# Nanobody variants against a Katanobacteria acyl carrier protein

The nanobody covered a surface of helices and loops on the acyl carrier protein from Katanobacteria, where a hydrophobic patch is bordered by glutamates and lysines.

Target sequence: MVDKSQKMDTTVKDKIYQIIARQLGIDLGGLKPEMELISDLNIAPLDLVDLIAFLEEQFKMEIPAEEVKKLKTLGDLEILIDEKVNEI

Starting nanobody: QVQLVESGGGLVQAGGSLRLSCAASGRTDDILIIGWFRQAPGKERESVAAIIYIGDRTHYADSVKGRFTISRDNSKNTVYLQMNSLKPEDTAVYYCAAAAKVYSGSDPYKDYWGQGTQVTVSS

In silico complex, binder last:
């Protein structure tokens, strides 16, 4: 049975943004999908890898290196994780 | 697995230049970030410069911007650090390091480190 009261995109977005805000120590309301992961969020390179690894654990998924390399923005990350959650 | 081998360190006068090389081998396609760290005596290890394959970007510490340039030669799987206008404060052991995706084992990502190469800048 599909839970129609909660859109999967919305739940994934909320969870991703909560994780990022907590891990980076920034206000949740300051995160926008157009923000670039490195330049706008000012994430140190190794911290970005750790963040992706943490997201993989939280969402029980494995993201191949080739797909990780294509990520530029918060929105790219949101879309990628949402797509992985919905794969059948 | 990834192996990293540094070369190019040495003694140079202030204002001089050096070029460090880092040869990567093994599963190099899984590298997500590769770059340089340094550690001076009595200080914590700090990031210097990196090539970030995520978004195809480069990153520099503020203390080296405009003086150091990181680059790569994909045909040789080699990353370079061109260090110009060197200062005594740049004296440190320089390490090549990479973060790579791992598809087996307990961790999905692993850090790899070279042995380090000494750079000494005399005044």
């Amino acid at each position: 049975m599909v839970d129609k009261s909660q859109k999967m995109d919305t739940t994934v977005k909320d969870k991703i943004y909560q994780i990022i805000a907590r891990q980076l120590g920034i206000d949740l309301g300051g995160l926008k999908p157009e923000m670039e992961l490195i330049s706008d969020l000012n994430i140190a390179p190794l911290d970005l890898v750790d963040l992706i690894a943490f997201l993989e654990e939280q969402f029980k998924m494995e993201i191949p290196a080739e797909e990780v390399k294509k990520l530029k923005t918060l929105g790219d990350l949101e879309i990628l994780i949402d797509e992985k959650v919905n794969e059948i | 697995q990834v192996q990293l081998v540094e070369s190019g360190g040495g003694l140079v006068q202030a204002g001089g230049s050096l070029r460090l090389s880092c040869a990567a081998s093994g599963r190099t396609d899984d590298i997500l970030i590769i770059g340089w760290f340094r550690q001076a005596p009595g200080k914590e290890r700090e990031s210097v410069a990196a090539i970030i394959y995520i978004g195809d970007r480069t990153h520099y510490a503020d203390s080296v911007k405009g003086r150091f340039t990181i680059s790569r030669d994909n045909s040789k799987n080699t990353v370079y650090l061109q260090m110009n206008s060197l200062k005594p404060e740049d004296t440190a052991v320089y390490y090549c390091a990479a973060a790579a995706k791992v598809y087996s084992g307990s961790d999905p990502y692993k850090d790899y480190w070279g042995q380090g190469t000494q750079v000494t800048v005399s005044s």

All structures were predicted, and each outcome was calculated from them rather than measured. Numbering is sequential along each chain. Replacements were made in the binder, and their contact partners are target residues. Each variant was compared with the parent sequence, the best design so far, and was carried forward only if it scored higher.

## 1. I54D, R57Y

In CDR2, I54 lay against target L48 and V68, while R57 formed a salt bridge with E36. The calculation strongly favored I54D with R57Y, and both were kept. D54 paired with K69, and Y57 hydrogen-bonded to E36 while touching I38 and K72. Binder Y53 also gained contacts with L48 and V68, perhaps compensating for the lost isoleucine.

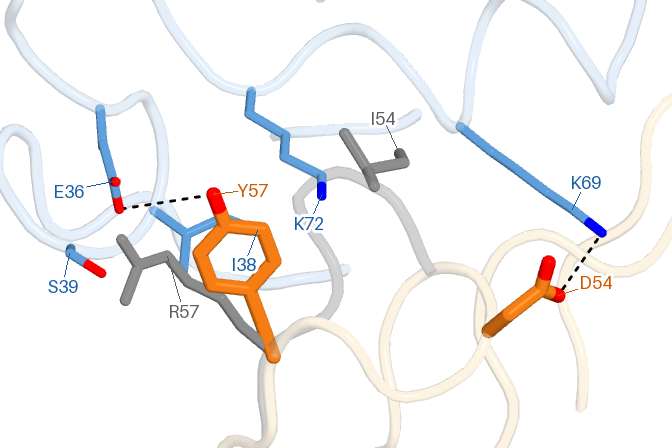
I54D and R57Y near target E36, I38, K69 and K72, with old side chains gray, new ones orange and target residues blue. Here and below, any dashes link polar atoms that lie close in one sampled model; a bond that most other predictions lack is treated as absent in the text.

## 2. D54I, Y109V

D54I removed the partner of target K69, and Y109V shortened a CDR3 residue touching V49, I52, A53 and E56. The variant scored far below the parent sequence. I54 returned to L48 and V68, while V109 reached only V49. Losing the salt bridge, the ring's coverage or both probably mattered.

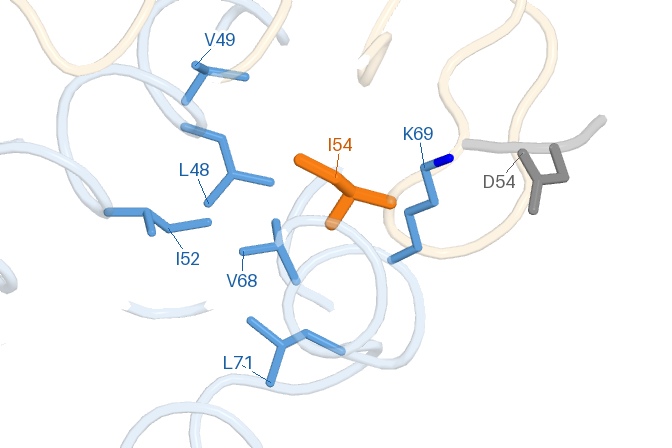
D54I near target L48, V68 and K69.

## 3. L32F, I33F, Y109F

Phenylalanine replaced CDR1 residues L32 (on target A65, V68 and K69) and I33 (on P45 and V49), along with Y109, which hydrogen-bonded to E56. This was predicted to be very damaging. No reliable binding arrangement emerged, so contacts could not explain the result.

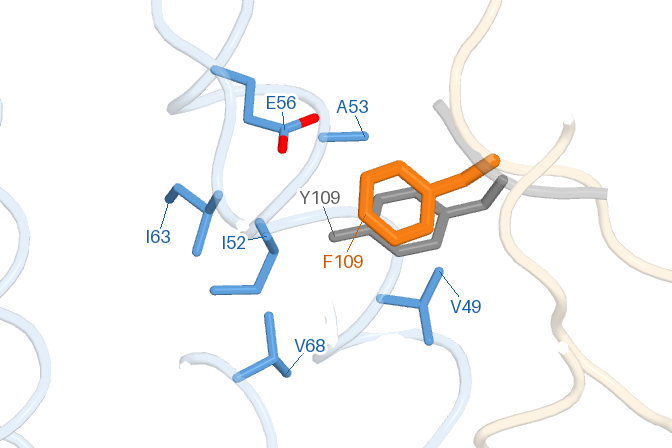
Y109F with target V49, I52, A53 and E56.

## 4. H59K, Y103W

H59K altered a CDR2 contact with target P45. Y103W enlarged a CDR3 ring that rested on E62 and P64 and hydrogen-bonded to the A65 backbone. The pair was strongly disfavored. K59 found hydrogen bonds to N42 and the I43 backbone, but W103 only grazed its site, a loss that may have outweighed them.

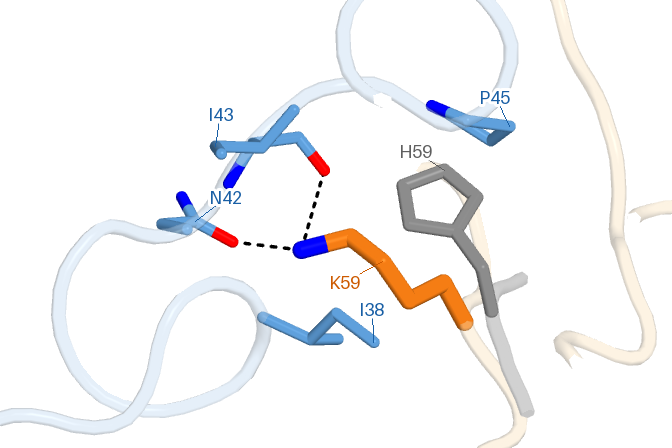
H59K near target I38, N42, I43 and P45.

## 5. I34T, Y109V

I34T changed a CDR1 residue without lasting target contact, while Y109V removed the ring covering target V49, I52 and A53. Together they scored far lower. T34 remained out of contact and V109 retained only V49. Reduced coverage is a plausible cause, though T34 could have disturbed the nanobody internally.

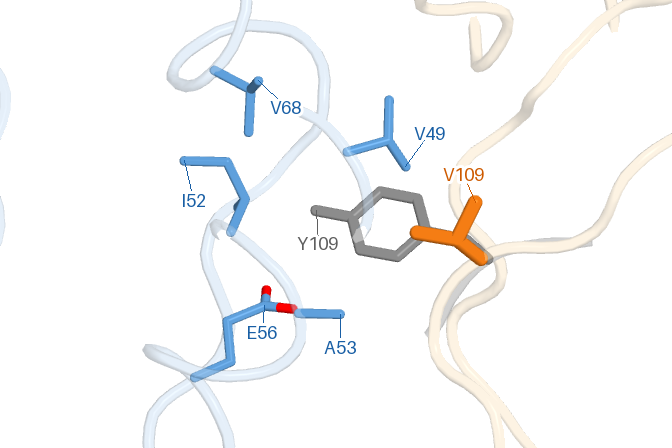
Y109V near target V49, I52, A53 and E56.

## 6. I33F, D111I

I33F enlarged the side chain on target P45 and V49, and D111I replaced a CDR3 acid with no persistent partner. The variant was predicted to be advantageous and became the parent sequence. F33 kept the old contacts, and both new residues reached L46, suggesting a benefit from burying that leucine.

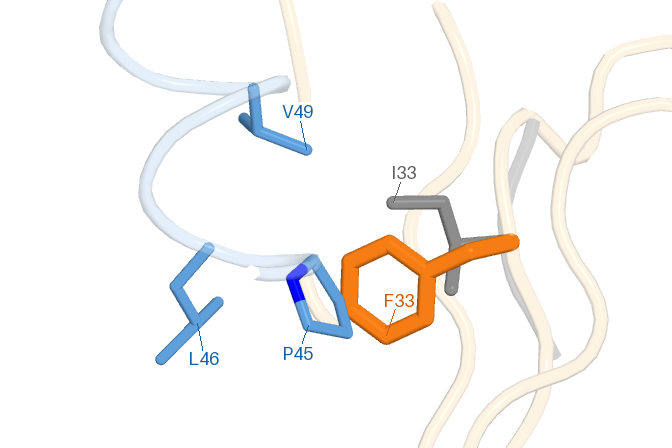
I33F near target P45, L46 and V49.

## 7. Y53W, D54S

In CDR2, Y53 touched target I38, V68 and K69 and hydrogen-bonded to the V68 and L71 backbones, while D54 paired with K69. Y53W with D54S was disfavored. W53 added L48 but lost the V68 hydrogen bond, and serine could not supply the salt bridge. The extra packing apparently failed to compensate.

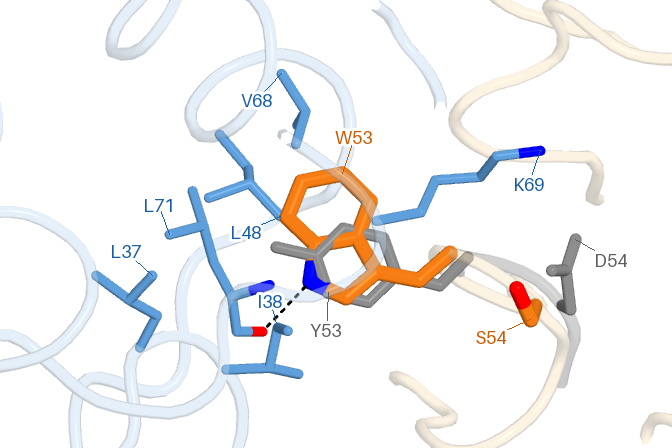
Y53W and D54S near target I38, V68, K69 and L71.

## 8. I31K, H59G, K101Q

The I31 backbone in CDR1 bonded to target K69, H59 touched A44 and P45, and K101 in CDR3 paired with E56. Combining I31K, H59G and K101Q scored far below the parent sequence. K31 and G59 disengaged, and Q101 moved to A65. Losses at several sites probably added up.

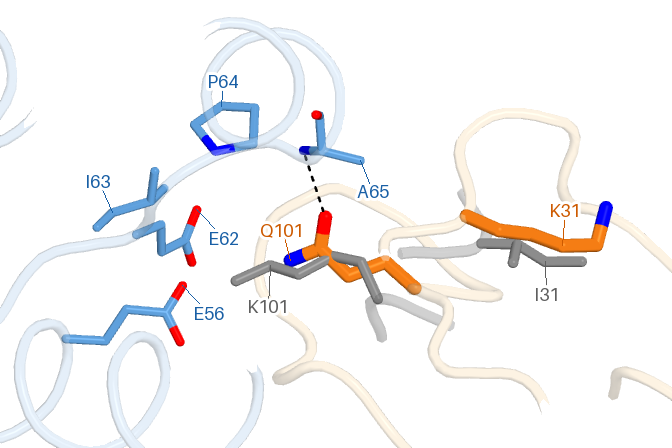
K101Q and I31K, with target E56, E62, I63 and A65.

## 9. I31T, S106P, P108R

I31T changed a residue bonded through its backbone to target K69. In CDR3, S106P replaced a residue without steady contact, and P108R one touching only A53. The calculation favored the variant, and all three were carried forward. T31 kept the backbone bond and P106 stayed clear. R108 formed salt bridges with E56 and E57 and bonded to the M61 backbone, a plausible benefit that was not tested alone.

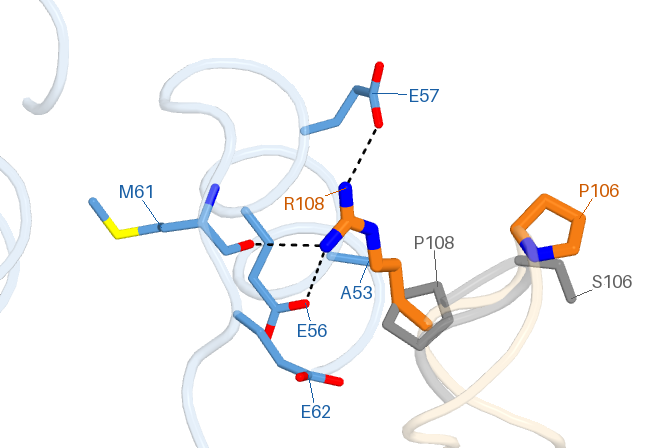
P108R and S106P, with target E56, E57 and M61.

## 10. I52F, Y53W

I52F and Y53W enlarged neighboring CDR2 residues that both touched target I38. The variant scored below the parent sequence. Both rings reached L48 and F52 added P45, but W53 again lacked the V68 backbone bond, which may have been worth more than added bulk.

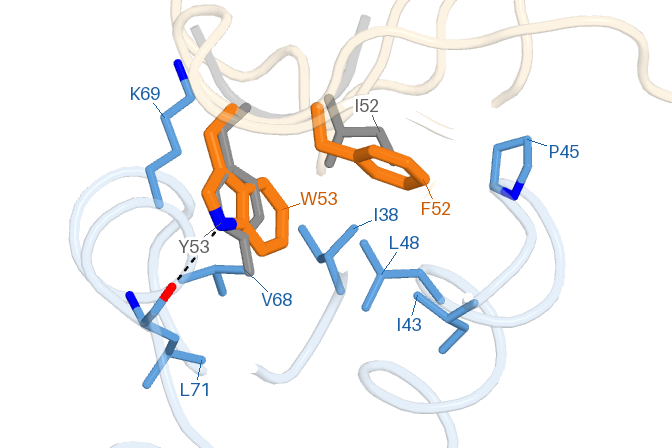
Y53W and I52F near target I38, P45, L48 and V68.

## 11. F33I, V102P, Y103D

F33 covered target P45, L46 and V49, V102 in CDR3 brushed E62, and Y103 rested on E62 and P64. F33I, V102P and Y103D together were predicted to be very damaging. I33 lost L46, and the other two positions disengaged. Binder D107 also approached target E62, possibly adding repulsion to the lost packing.

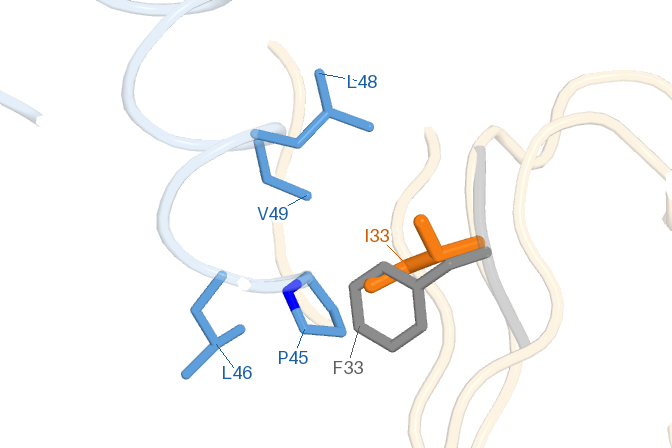
F33I near target P45, L46 and V49.

## 12. D29N, I52V, Y109W

D29N changed a CDR1 residue whose backbone bonded to target K69, I52V trimmed the side chain on I38, and Y109W enlarged the ring on target V49 and I52. The calculation disfavored this set. N29 and V52 kept their contacts and W109 gained others, but binder Y103 lost its packing, perhaps because tryptophan shifted CDR3.

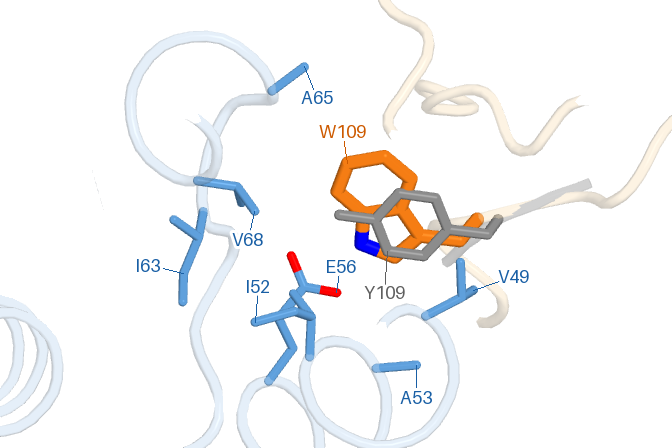
Y109W near target V49, I52, E56 and V68.

## 13. A99L, K101R

In CDR3, A99 skimmed target V49, while K101 paired with E56 and touched E62. A99L with K101R scored far lower. L99 settled against V49, and R101 formed salt bridges with both glutamates. Binder Y53 lost its bond to L71 and Y109 left target I52, but the contacts did not clearly explain so large a drop.

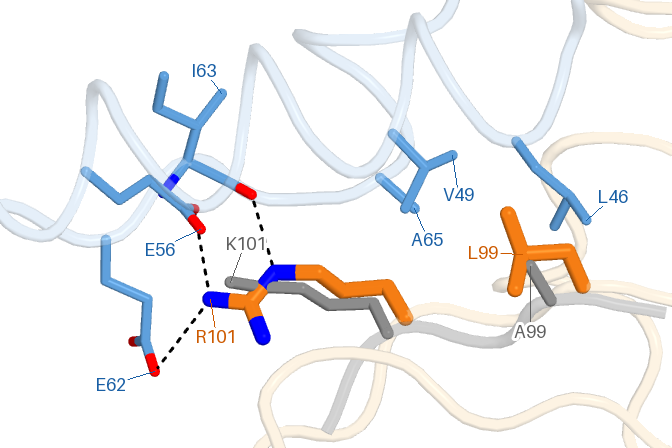
K101R and A99L near target V49, E56 and E62.

## 14. D54G, H59V

D54G removed the acid paired with target K69, and H59V replaced the ring on A44 and P45. The pair was predicted to be damaging. G54 had no lasting contact and V59 only marginal ones, so both were probably too short for their sites.

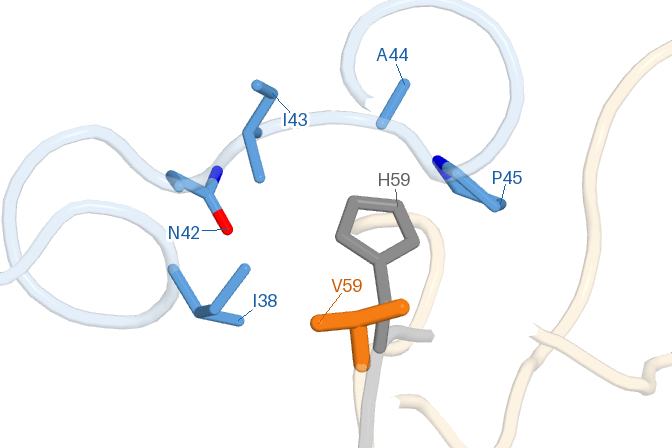
H59V near target I38, I43, A44 and P45.

## 15. D30E, Y53F, Y109G

D30E lengthened a CDR1 residue grazing target A65, Y53F removed the hydroxyl beside the V68 and L71 backbones, and Y109G removed the ring on target V49 and I52. The variant was disfavored. E30 remained peripheral, F53 packed without hydrogen bonds, and G109 hardly reached V49. Losing either tyrosine could account for the decline.

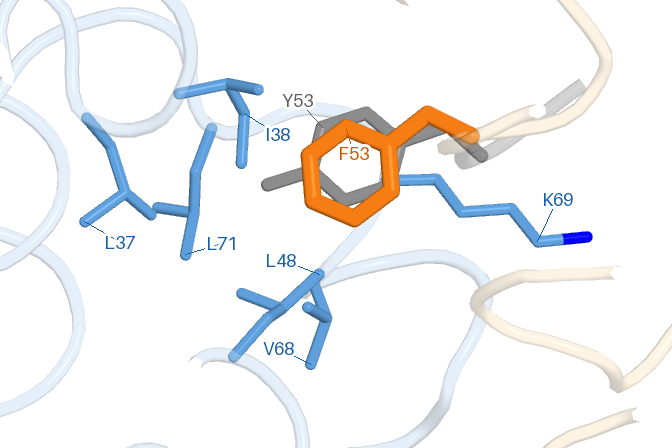
Y53F near target I38, V68, K69 and L71.

## 16. T31W, H59M, R108T

The T31 backbone bonded to target K69, H59 touched A44 and P45, and R108 paired with E56 and E57. T31W, H59M and R108T together scored far below the parent sequence. W31 lost the bond, M59 kept only P45, and T108 merely brushed E56. The missing polar interactions likely contributed.

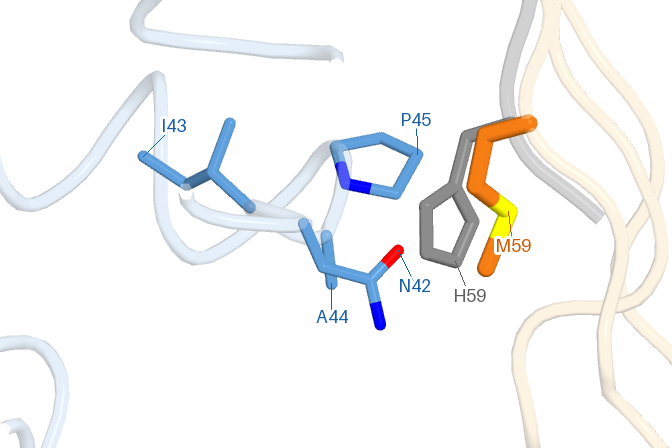
H59M near target A44 and P45.

## 17. Y53L, Y103R

Y53L and Y103R replaced tyrosines bonded to the target backbone, the first at V68 and L71 and the second at A65. The calculation strongly disfavored them. L53 kept its packing but no hydrogen bonds, and R103 found no steady partner. Nearby E62 was apparently not enough to make a positive charge useful there.

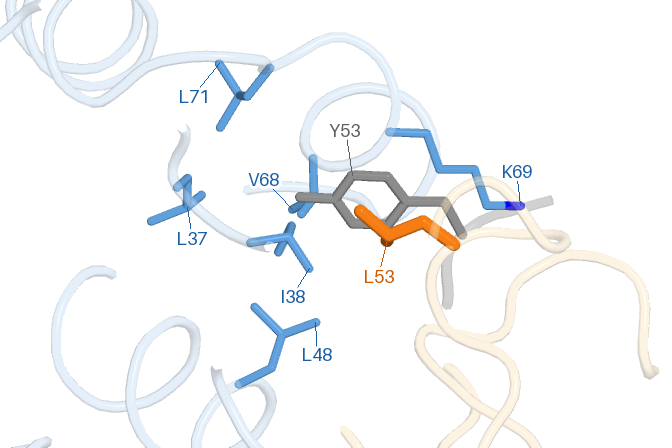
Y53L near target I38, V68, K69 and L71.

## 18. D56E, R108N

D56E extended a CDR2 acid that grazed target K69, while R108N removed the charge facing E56 and E57. The variant scored lower. Binder E56 gained a salt bridge with K72, and N108 hydrogen-bonded to target E56. These seemingly did not replace arginine's charge and reach.

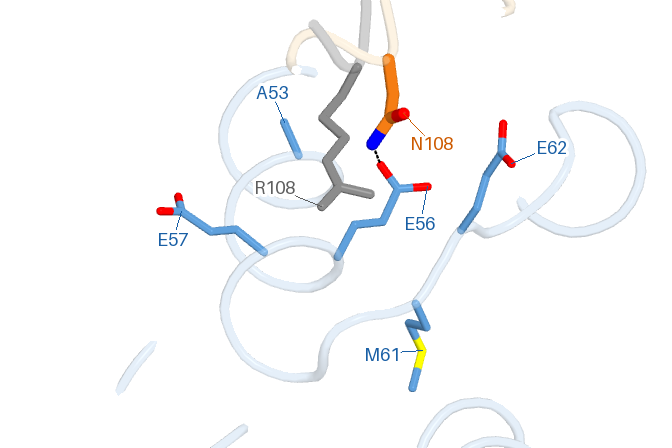
R108N near target E56, E57 and M61.

## The best design and what the target wants

Variant 9 was the best overall and scored far above the start, with a confidently predicted interface. It carried I31T, I33F, I54D, R57Y, S106P, P108R and D111I.

Final sequence: QVQLVESGGGLVQAGGSLRLSCAASGRTDDTLFIGWFRQAPGKERESVAAIIYDGDYTHYADSVKGRFTISRDNSKNTVYLQMNSLKPEDTAVYYCAAAAKVYSGPDRYKIYWGQGTQVTVSS

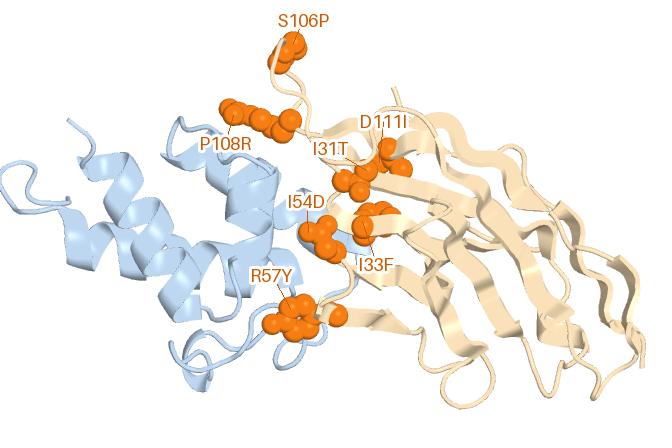
The final complex, with the target pale blue, the binder pale orange and side chains that differ from the start as orange spheres.

The predictions favored hydrophobic cover over target P45, L46 and V49, supplied by binder F33, Y109 and I111. Around that patch they favored complementary charges: binder D54 facing K69, K101 facing E56, and R108 reaching both E56 and E57. Tyrosines at binder positions 53 and 103 combined ring packing with hydrogen bonds to the target backbone, while Y57 and H59 covered the loop from target I38 to P45.

The calculations argued against shortening binder positions 108 and 109, removing the acid at 54, or replacing Y53, H59, K101 or Y103. Larger side chains that added contacts were often disfavored when existing interactions were lost. Because replacements were always made in groups, these preferences for individual positions remain inferences.